Designing a minibinder against a glutaredoxin domain-containing protein

The target is a glutaredoxin domain-containing protein from Actinomyces, possibly one domain of it: MMGTHDHRTPWLDVYTLPSCPQCEQTLHHIDHIGARHRARPLADHPDAQALAAEHHVSSAPVVVAMSPVGLVAGVWGGHRPDLIRAHLEAFSDVPSVWDETEEAAS
The starting binder is a minibinder of 86 residues: SKRRVEDQLRELIDIIPKNNGGNVIVVTYAKNLRKKVKAEPEISPKLRKAAGDVIRIIIKRGERRGPSPKLDKAMDELRKALREAQ

The predicted pose of the binder on its target:
């Protein structure tokens, strides 16, 4: 549904530095799995710099994981495919095996 | 706003069972939601207590998974409080 106001997809804000191998690795991984994300230069975002400091993040990229309703659900540094996976799984809308009465369409 | 915090609490309720009661993302979510609940003056006392009970349990459990009757009971109370707040 294009143009609706209800976007129930988690996303990842990836704050990068120049000449950053882990940033490239992270964005390649995210692109490969097809996760919703935005890539932004860390230098231009003092709010992300402050979050990184608060969470003792000292390596790039600084990744801020966002819930569908817009709450920060994670802040980390470096290439962390384990945390990327955990974030997407946390908000996955996968029906249980016992929930056979729900329709397959969402 | 009160509505935004209630939406975030509903999101928390949805993600806890999907994650078997534990996931580092859910713990971080709960910590941030605690701040939002504390900052919202229009949350009823009943909803504030029920939310606080669930949030406290999730933060204490961390990444541990598995059944928790204490969490199940707290979740039922939060669901009731959210229904009554509508």
């Amino acid at each position: 549904m294009m143009g609706t106001h209800d976007h129930r997809t988690p996303w990842l804000d990836v704050y990068t530095l120049p000449s950053c191998p882990q940033c490239e690795q992270t964005l390649h991984h995210i692109d490969h799995i097809g996760a919703r994300h935005r890539a932004r230069p860390l230098a231009d975002h003092p709010d992300a710099q402050a979050l990184a400091a608060e969470h003792h993040v000292s390596s790039a990229p600084v990744v801020v994981a966002m819930s569908p309703v817009g709450l920060v659900a994670g802040v980390w540094g470096g290439h962390r495919p384990d945390l990327i996976r955990a974030h997407l799984e946390a908000f996955s809308d996968v029906p249980s095996v016992w929930d056979e009465t729900e329709e397959a369409a969402s | 706003s009160k509505r935004r915090v209630e939406d975030q609490l509903r999101e928390l309720i949805d993600i806890i069972p999907k994650n078997n009661g534990g996931n580092v993302i859910v713990v971080t979510y709960a910590k941030n939601l605690r701040k939002k609940v504390k900052a919202e003056p229009e949350i009823s006392p009943k909803l504030r207590k029920a939310a606080g009970d669930v949030i406290r349990i999730i933060i204490k459990r961390g990444e541990r998974r598995g059944p928790s009757p204490k969490l199940d009971k707290a979740m039922d109370e939060l669901r009731k409080a959210l229904r009554e707040a509508q």

The structures here are computed models, and the verdicts on binding come from scoring those models' interfaces, not from measurement.

1. Step 1 made two edits, Q8W/I25W, in helix 1 and helix 2 of the binder. The predicted outcome of Q8W/I25W is a large loss of binding to the target. Binder Gln8 had packed against target Leu71, while binder Ile25 sat among target Ala73, Ala86, His87 and Ala90. The model could not settle on a reliable pose for the variant, so its new contacts are unknown. Tryptophan is much larger than isoleucine, and it may be too big for a site lined mostly by alanines, but the pair does not show which edit did the harm. The starting design stayed the best design so far.

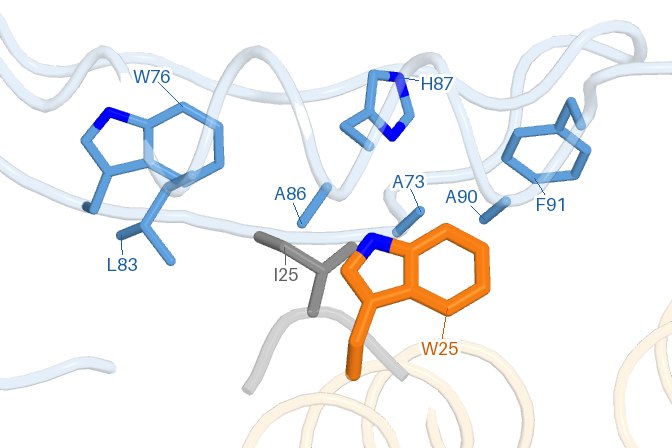
The I25W edit, with the old side chain in gray, the new one in orange and the target's Ala73, Trp76, Leu83, Ala86, His87, Ala90 and Phe91 in blue. Here and below, any dashes link polar atoms that lie close in one sampled model; only those that persist from model to model count as bonds in the text.

2. Step 2 made one edit, N32A, in helix 2. After N32A, the binder is predicted to hold on to the target far more loosely than the best design so far does. Binder Asn32 had packed on target Leu71, and its side chain had hydrogen-bonded to the backbone of target Val72. Alanine's side chain cannot make that bond and offers less surface for packing, which probably accounts for the loss. The variant had no dependable modelled pose, so the explanation rests on the old contacts alone. N32A was set aside.

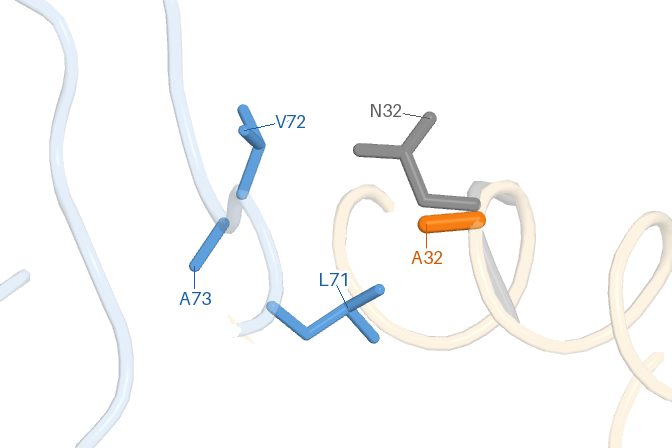
The N32A edit, laid onto the earlier design's pose, beside target Leu71, Val72 and Ala73.

3. Step 3 returned to the same position with N32T. Here N32T raises predicted binding, by a plain margin. Thr32 of the binder still packed on target Leu71 and still hydrogen-bonded to the backbone of target Val72, and it now packed on Val72 as well. Threonine carries both a hydroxyl and a methyl group, so it can plausibly serve the polar backbone and the greasy side chains together. Elsewhere, binder Ile25 gained target Phe91 but lost Ala73, and binder Asn23 lost its hydrogen bond to the backbone of Ala86. N32T was carried forward into every later step.

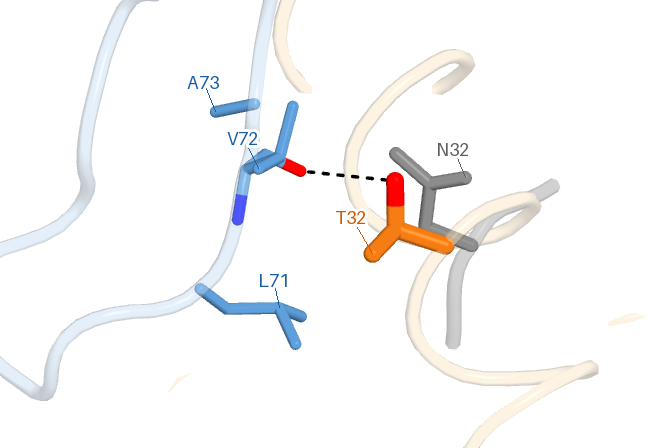
The N32T edit beside target Leu71, Val72 and Ala73.

4. Step 4 made two edits in helix 1, E6L/K18R. Binding of the binder after E6L/K18R is predicted to be better than that of the best design so far, again by a plain margin. Position 6 had no steady contact with the target before or after. At position 18, Lys had formed a salt bridge with target Asp93. Arg18 kept it and added side-chain hydrogen bonds to the backbone of target Phe91 and Ser92, plus a backbone-to-backbone hydrogen bond with Ser96. Arginine can make more hydrogen bonds than lysine, which fits the richer contacts, but the two edits came together and neither can be credited alone. Both were carried forward.

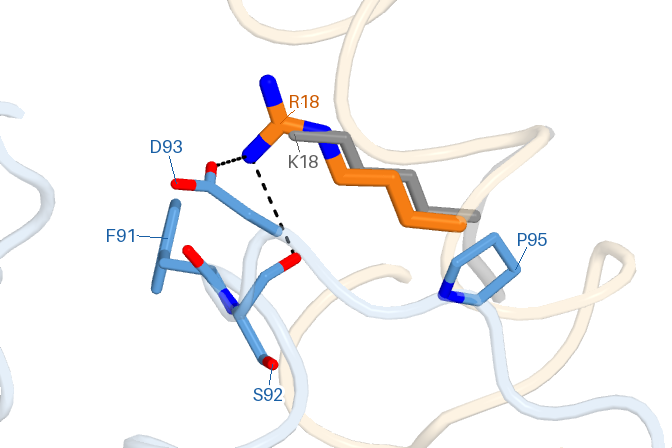
The K18R edit beside target Phe91, Ser92, Asp93 and Pro95.

5. Step 5 made one edit, Q8L, in helix 1. The Q8L variant was built from the best design so far, and toward the target it is predicted to be neither stronger nor weaker. Gln8 had packed on target Leu71; Leu8 packed on both Leu71 and Val69, and binder Arg4 also came to pack on Val69. Against that, binder Leu33 lost its packing on Leu71. The greasier side chain suits these two target residues, but the gain may have been offset by the loss next door. Q8L was not carried forward.

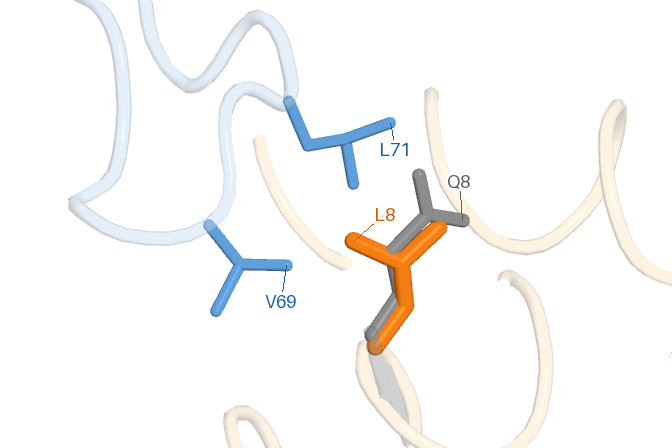
The Q8L edit beside target Val69 and Leu71.

6. Step 6 paired E11M in helix 1 with L33V in helix 2. The predicted outcome of E11M/L33V is no real change in binding to the target. Glu11 had hydrogen-bonded to target Ser67 and to the backbone of Val69, while packing on Val69 and Phe91. Met11 gave up both hydrogen bonds, kept the packing and added target Pro68. Val33, shorter than leucine, had only slight contact with Leu71. Binder Tyr29 gained Val69, and binder Thr32 lost its packing on Val72. Greasy contact may have made up for the lost polar bonds, though the pair cannot settle that. The best design so far stood.

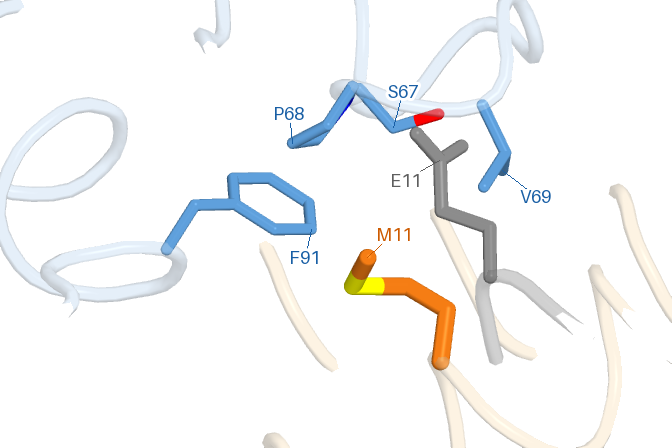
The E11M edit beside target Ser67, Pro68, Val69 and Phe91.

7. Step 7 combined Q8L with K49R, the latter in helix 3. After Q8L/K49R, the binder is predicted to hold on to the target about as tightly as the best design so far does. Leu8 again packed on target Val69 and Leu71, and binder Leu33 again lost Leu71. Position 49 had no steady contact with the target as either lysine or arginine, and both side chains are positively charged, so little change would be expected from it. Binder Arg18 lost its hydrogen bond to the backbone of Phe91 without a visible cost. Neither edit was kept.

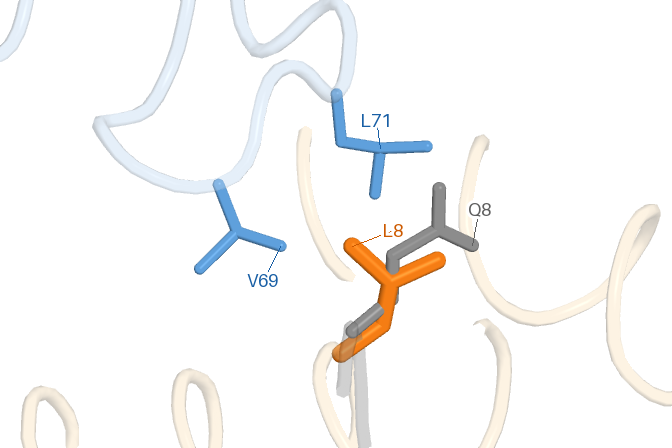
The Q8L edit of the Q8L/K49R variant beside target Val69 and Leu71.

8. Step 8 combined Q8L with N23S, which lies in the loop after helix 1. Here Q8L/N23S keeps predicted binding steady. Asn23 had hydrogen-bonded through its side chain to the backbone of target Ala86, whereas Ser23 had no steady contact with the target. Serine's shorter side chain may simply not reach. Binder Ile25 also lost its packing on Ala73, and Leu33 its packing on Leu71, while Leu8 gained Val69. The level result suggests that the hydrogen bond from position 23 is not essential, at least with Leu8 present. The variant was set aside.

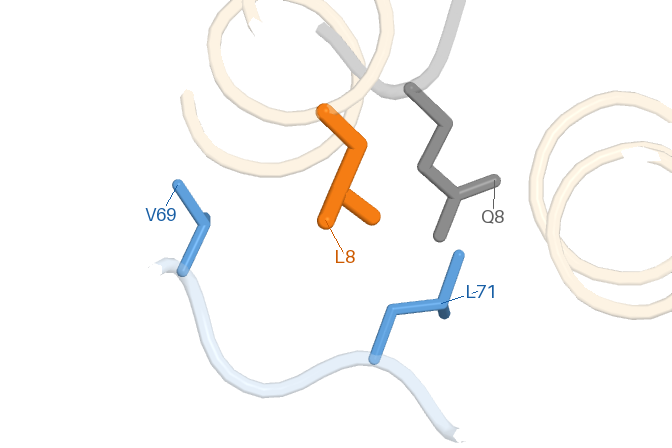
The Q8L edit of the Q8L/N23S variant beside target Val69 and Leu71.

9. Step 9 combined Q8L with R18K, which put back the lysine of the starting design. Binding of the binder after Q8L/R18K is predicted to be on par with that of the best design so far. Lys18 kept the salt bridge with target Asp93 but lost the hydrogen bonds to Phe91, Ser92 and Ser96. Since Q8L alone had also been level, the extra bonds of Arg18 seem to add little here; the charge that lysine and arginine share may matter more. That leaves the source of the gain from E6L/K18R open. Arg18 remained in the best design so far.

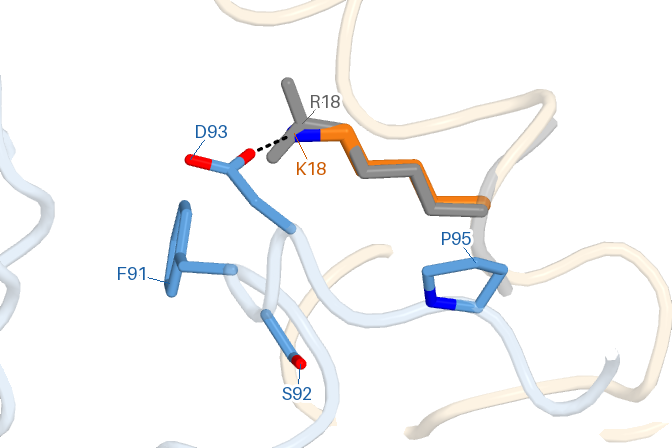
The R18K edit beside target Phe91, Ser92, Asp93 and Pro95.

10. Step 10 made one edit, N23W, in the loop. The N23W variant was built from the best design so far, and toward the target it is predicted to be much the weaker binder. Trp23 had no steady contact with the target, so the hydrogen bond to the backbone of Ala86 was gone, and binder Asn19 lost its own bond to the backbone of Ala90. Serine at position 23 had also lost the Ala86 bond without a drop, so the bulk of tryptophan is the likelier problem. N23W was dropped.

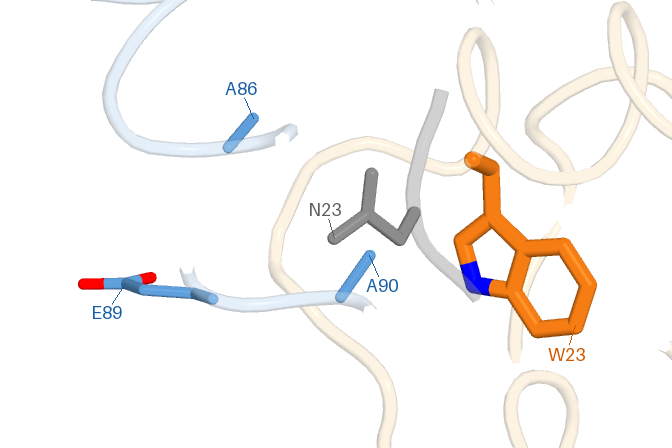
The N23W edit beside target Ala86, Glu89 and Ala90.

11. Step 11 combined Q8L with M75L, in helix 4. The predicted outcome of Q8L/M75L is no real change in binding to the target. Leu8 packed on target Val69 and Leu71, with the usual loss of Leu33's packing on Leu71. Position 75 had no steady contact with the target before or after, and methionine and leucine are both greasy and similar in size, so a level result is unsurprising. The best design so far was unchanged.

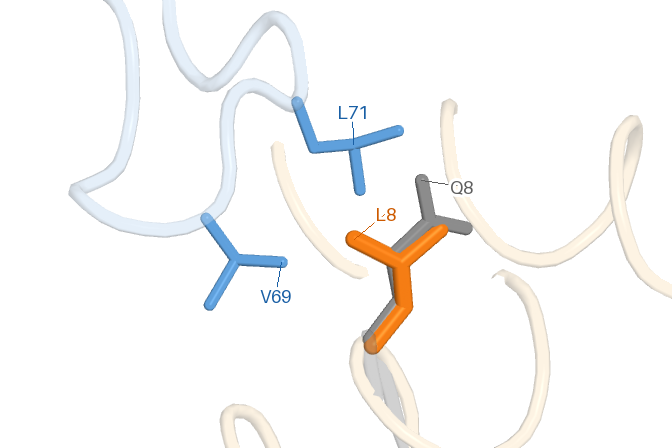
The Q8L edit of the Q8L/M75L variant beside target Val69 and Leu71.

12. Step 12 paired Q8R in helix 1 with K36M in helix 2. After Q8R/K36M, the binder is predicted to hold on to the target far more loosely than the best design so far does. Gln8 and Lys36 had both packed on target Leu71. No trustworthy pose emerged for the variant, so what replaced those contacts cannot be said. A charged arginine is a poor match for greasy Leu71, which may have contributed, but the two edits were never separated. Neither was kept.

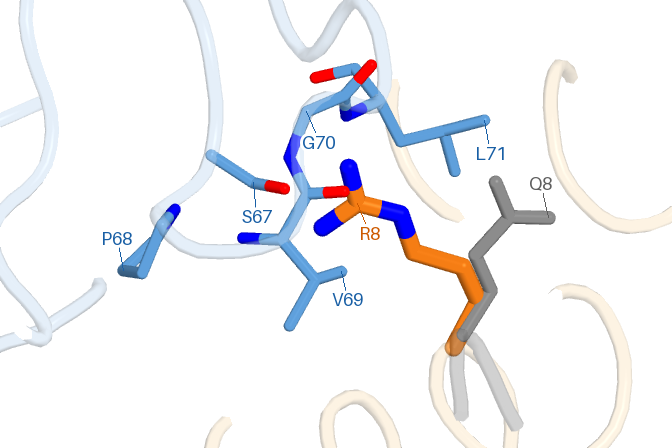
The Q8R edit, laid onto the earlier design's pose, beside target Ser67, Pro68, Val69, Gly70 and Leu71.

13. Step 13 made one edit, E11Q, in helix 1. Here E11Q keeps predicted binding steady. Gln11 kept the hydrogen bond to target Ser67 and the packing on Val69 and Phe91, and it added Pro68, but it lost the bond to the backbone of Val69. Binder Asn23 also lost its bond to the backbone of Ala86. Glutamine is close to glutamate in size but uncharged, so the negative charge does not appear to be needed here. The best design so far kept Glu11.

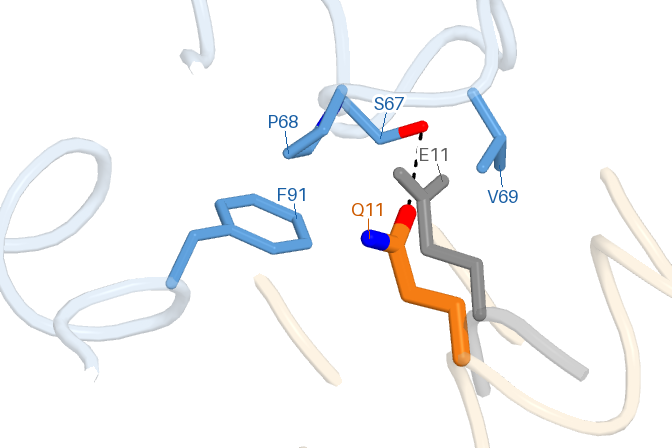
The E11Q edit beside target Ser67, Pro68, Val69 and Phe91.

14. Step 14 paired V24I with Y29E, both in helix 2. Binding of the binder after V24I/Y29E is predicted to be far worse than that of the best design so far. Val24 had only grazed target Leu83 and Ala86, whereas Tyr29 had packed on Ser67, Leu71, Ala73 and Phe91. The variant's pose was too uncertain to read new contacts from. Exchanging a large aromatic ring for a charged side chain in a mostly greasy spot is the likelier cause, though V24I was not tested alone. Both edits were discarded.

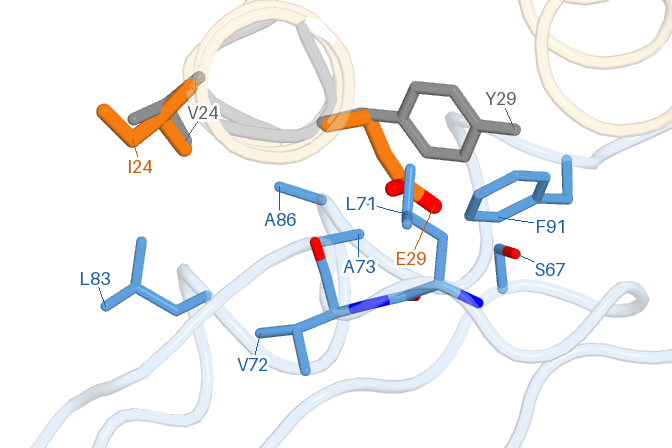
The Y29E and V24I edits, laid onto the earlier design's pose, beside target Ser67, Leu71, Val72, Ala73, Leu83, Ala86 and Phe91.

15. Step 15 paired Q8D in helix 1 with T28G in helix 2. The Q8D/T28G variant was built from the best design so far, and toward the target it is predicted to be much the weaker binder. Asp8 still packed on target Leu71. Thr28 had packed on Ala73 and Gly74, but Gly28 made only slight contact with Val72 and Ala73. Nearby, binder Ile25 lost Ala73, Thr32 lost Val72 and Leu33 lost Leu71, while Asn23 gained Ala90. Glycine has no side chain to pack with, which may explain part of the loss; the share due to Q8D is unknown. The variant was set aside.

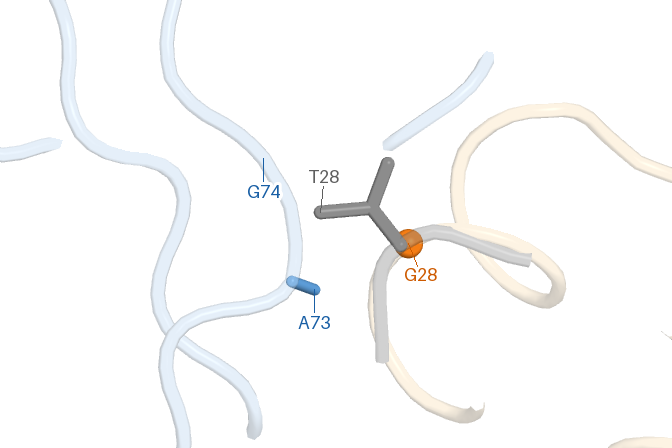
The T28G edit beside target Ala73 and Gly74.

16. Step 16 made one edit, P17K, in helix 1. The predicted outcome of P17K is a large loss of binding to the target. Neither Pro17 nor Lys17 had a steady contact with the target. Binder Asn23 lost its bond to the backbone of Ala86 and Ile25 its packing on Ala73, yet both had been lost in Q8L/N23S without a drop. The contacts therefore do not explain this result. P17K was not carried forward.

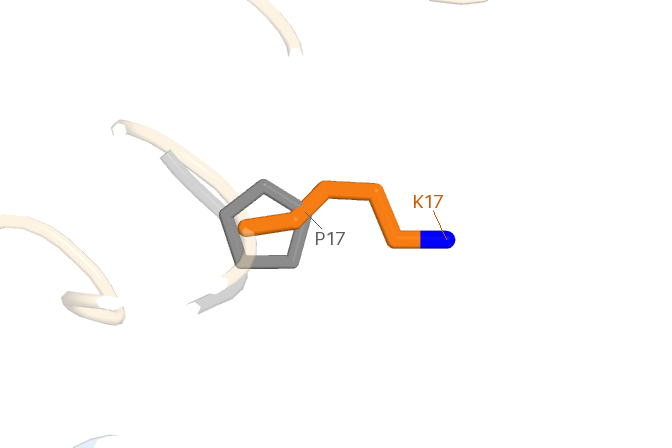
The P17K edit, with no target residue close enough to be drawn.

17. Step 17 paired Q8M with I15N, both in helix 1. After Q8M/I15N, the binder is predicted to hold on to the target far more loosely than the best design so far does. Met8 still packed on target Leu71, and Asn15 still packed on Phe91, as Ile15 had. Binder Arg18 lost its hydrogen bonds to the backbone of Phe91 and Ser92, and binder Thr28 lost Gly74, while binder Arg65 gained a salt bridge with target Glu89. Polar asparagine is a weaker partner than isoleucine for an aromatic ring, a possible reason, though Q8M was changed too. Both were dropped.

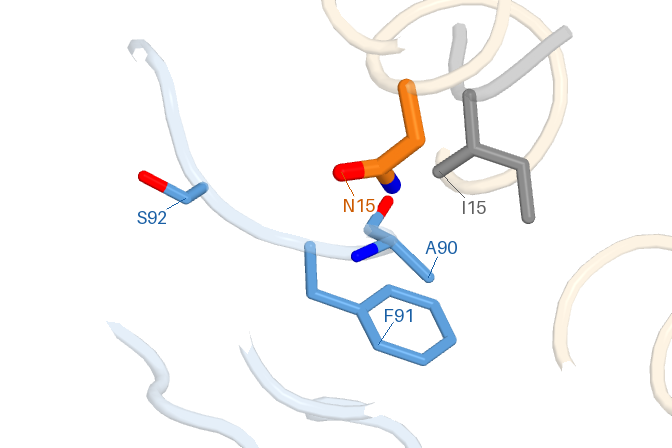
The I15N edit beside target Ala90, Phe91 and Ser92.

18. Step 18 made one edit, L33W, in helix 2. Here L33W lowers predicted binding, and by a large margin. Trp33 still packed on target Leu71, as Leu33 had. Around it, binder Glu11 lost its bond to the backbone of Val69, Arg18 its bond to the backbone of Phe91, and Thr28 its packing on Gly74; Arg18 gained packing on Ser92 and Asp93, and Asn23 on Ala90. The size of tryptophan may have disturbed its surroundings, since smaller valine had been tolerated alongside E11M. The best design so far stayed in place.

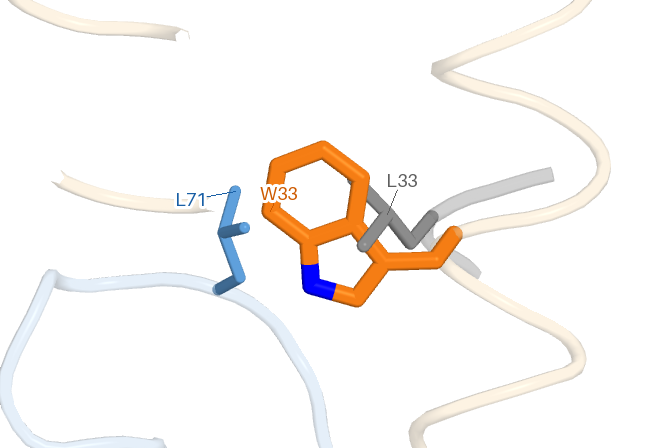
The L33W edit beside target Leu71.

19. Step 19 paired N20P in the loop with Y29R in helix 2. Binding of the binder after N20P/Y29R is predicted to be far worse than that of the best design so far. Asn20 had made only slight contact with target Ser96, while Tyr29 had packed on Ser67, Leu71, Ala73 and Phe91. Once more the modelled pose was not reliable enough to show what took their place. Arginine brings charge and loses the aromatic ring, a plausible cause, but proline in the loop could also have contributed. Neither edit was kept.

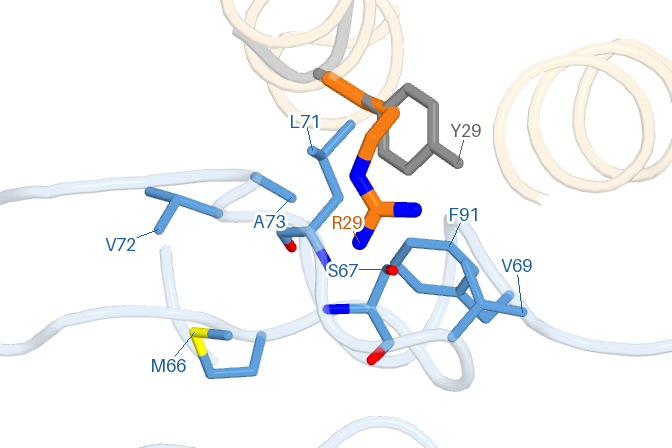
The Y29R edit, laid onto the earlier design's pose, beside target Met66, Ser67, Val69, Leu71, Val72, Ala73 and Phe91.

The overall best is the design from step 4, which carries N32T/E6L/K18R and is predicted to bind far better than the starting design: SKRRVLDQLRELIDIIPRNNGGNVIVVTYAKTLRKKVKAEPEISPKLRKAAGDVIRIIIKRGERRGPSPKLDKAMDELRKALREAQ

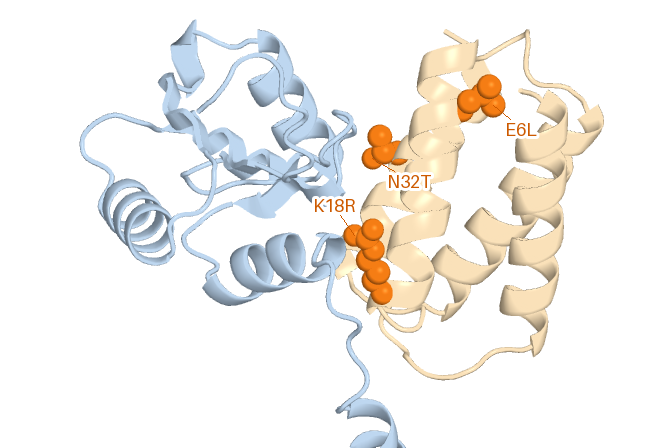
The whole final complex, with the target in pale blue, the binder in pale orange and the side chains that differ from the start as orange spheres.

What the predictions favor is a binder that lays helices 1 and 2 over a largely greasy patch of the target, centered on Leu71, Ala73, Ala90 and Phe91, and meets the exposed backbone around it with polar side chains. Position 32 gives the clearest lesson: threonine, able both to hydrogen-bond to Val72 and to pack on it, did better than asparagine, and alanine did far worse. Position 29 appears to want its tyrosine, since both variants with a charged residue there fell sharply, though each carried a second edit. Isoleucine at 15 and 25 and threonine at 28 look worth keeping for their packing, with the same doubt.

Position 18 favors a positive charge facing Asp93; lysine and arginine were level when compared alongside Q8L. Position 11 is forgiving, as glutamate, glutamine and, with L33V, methionine came out alike. Position 8 accepts glutamine or leucine, while its other replacements were seen only in losing pairs. Tryptophan is best avoided at 23 and 33, where it failed alone, and is doubtful at 25. Proline 17 should stay, even though its contacts do not say why. Lysine 35, which forms a salt bridge with target Glu54, was never changed, so its importance remains open.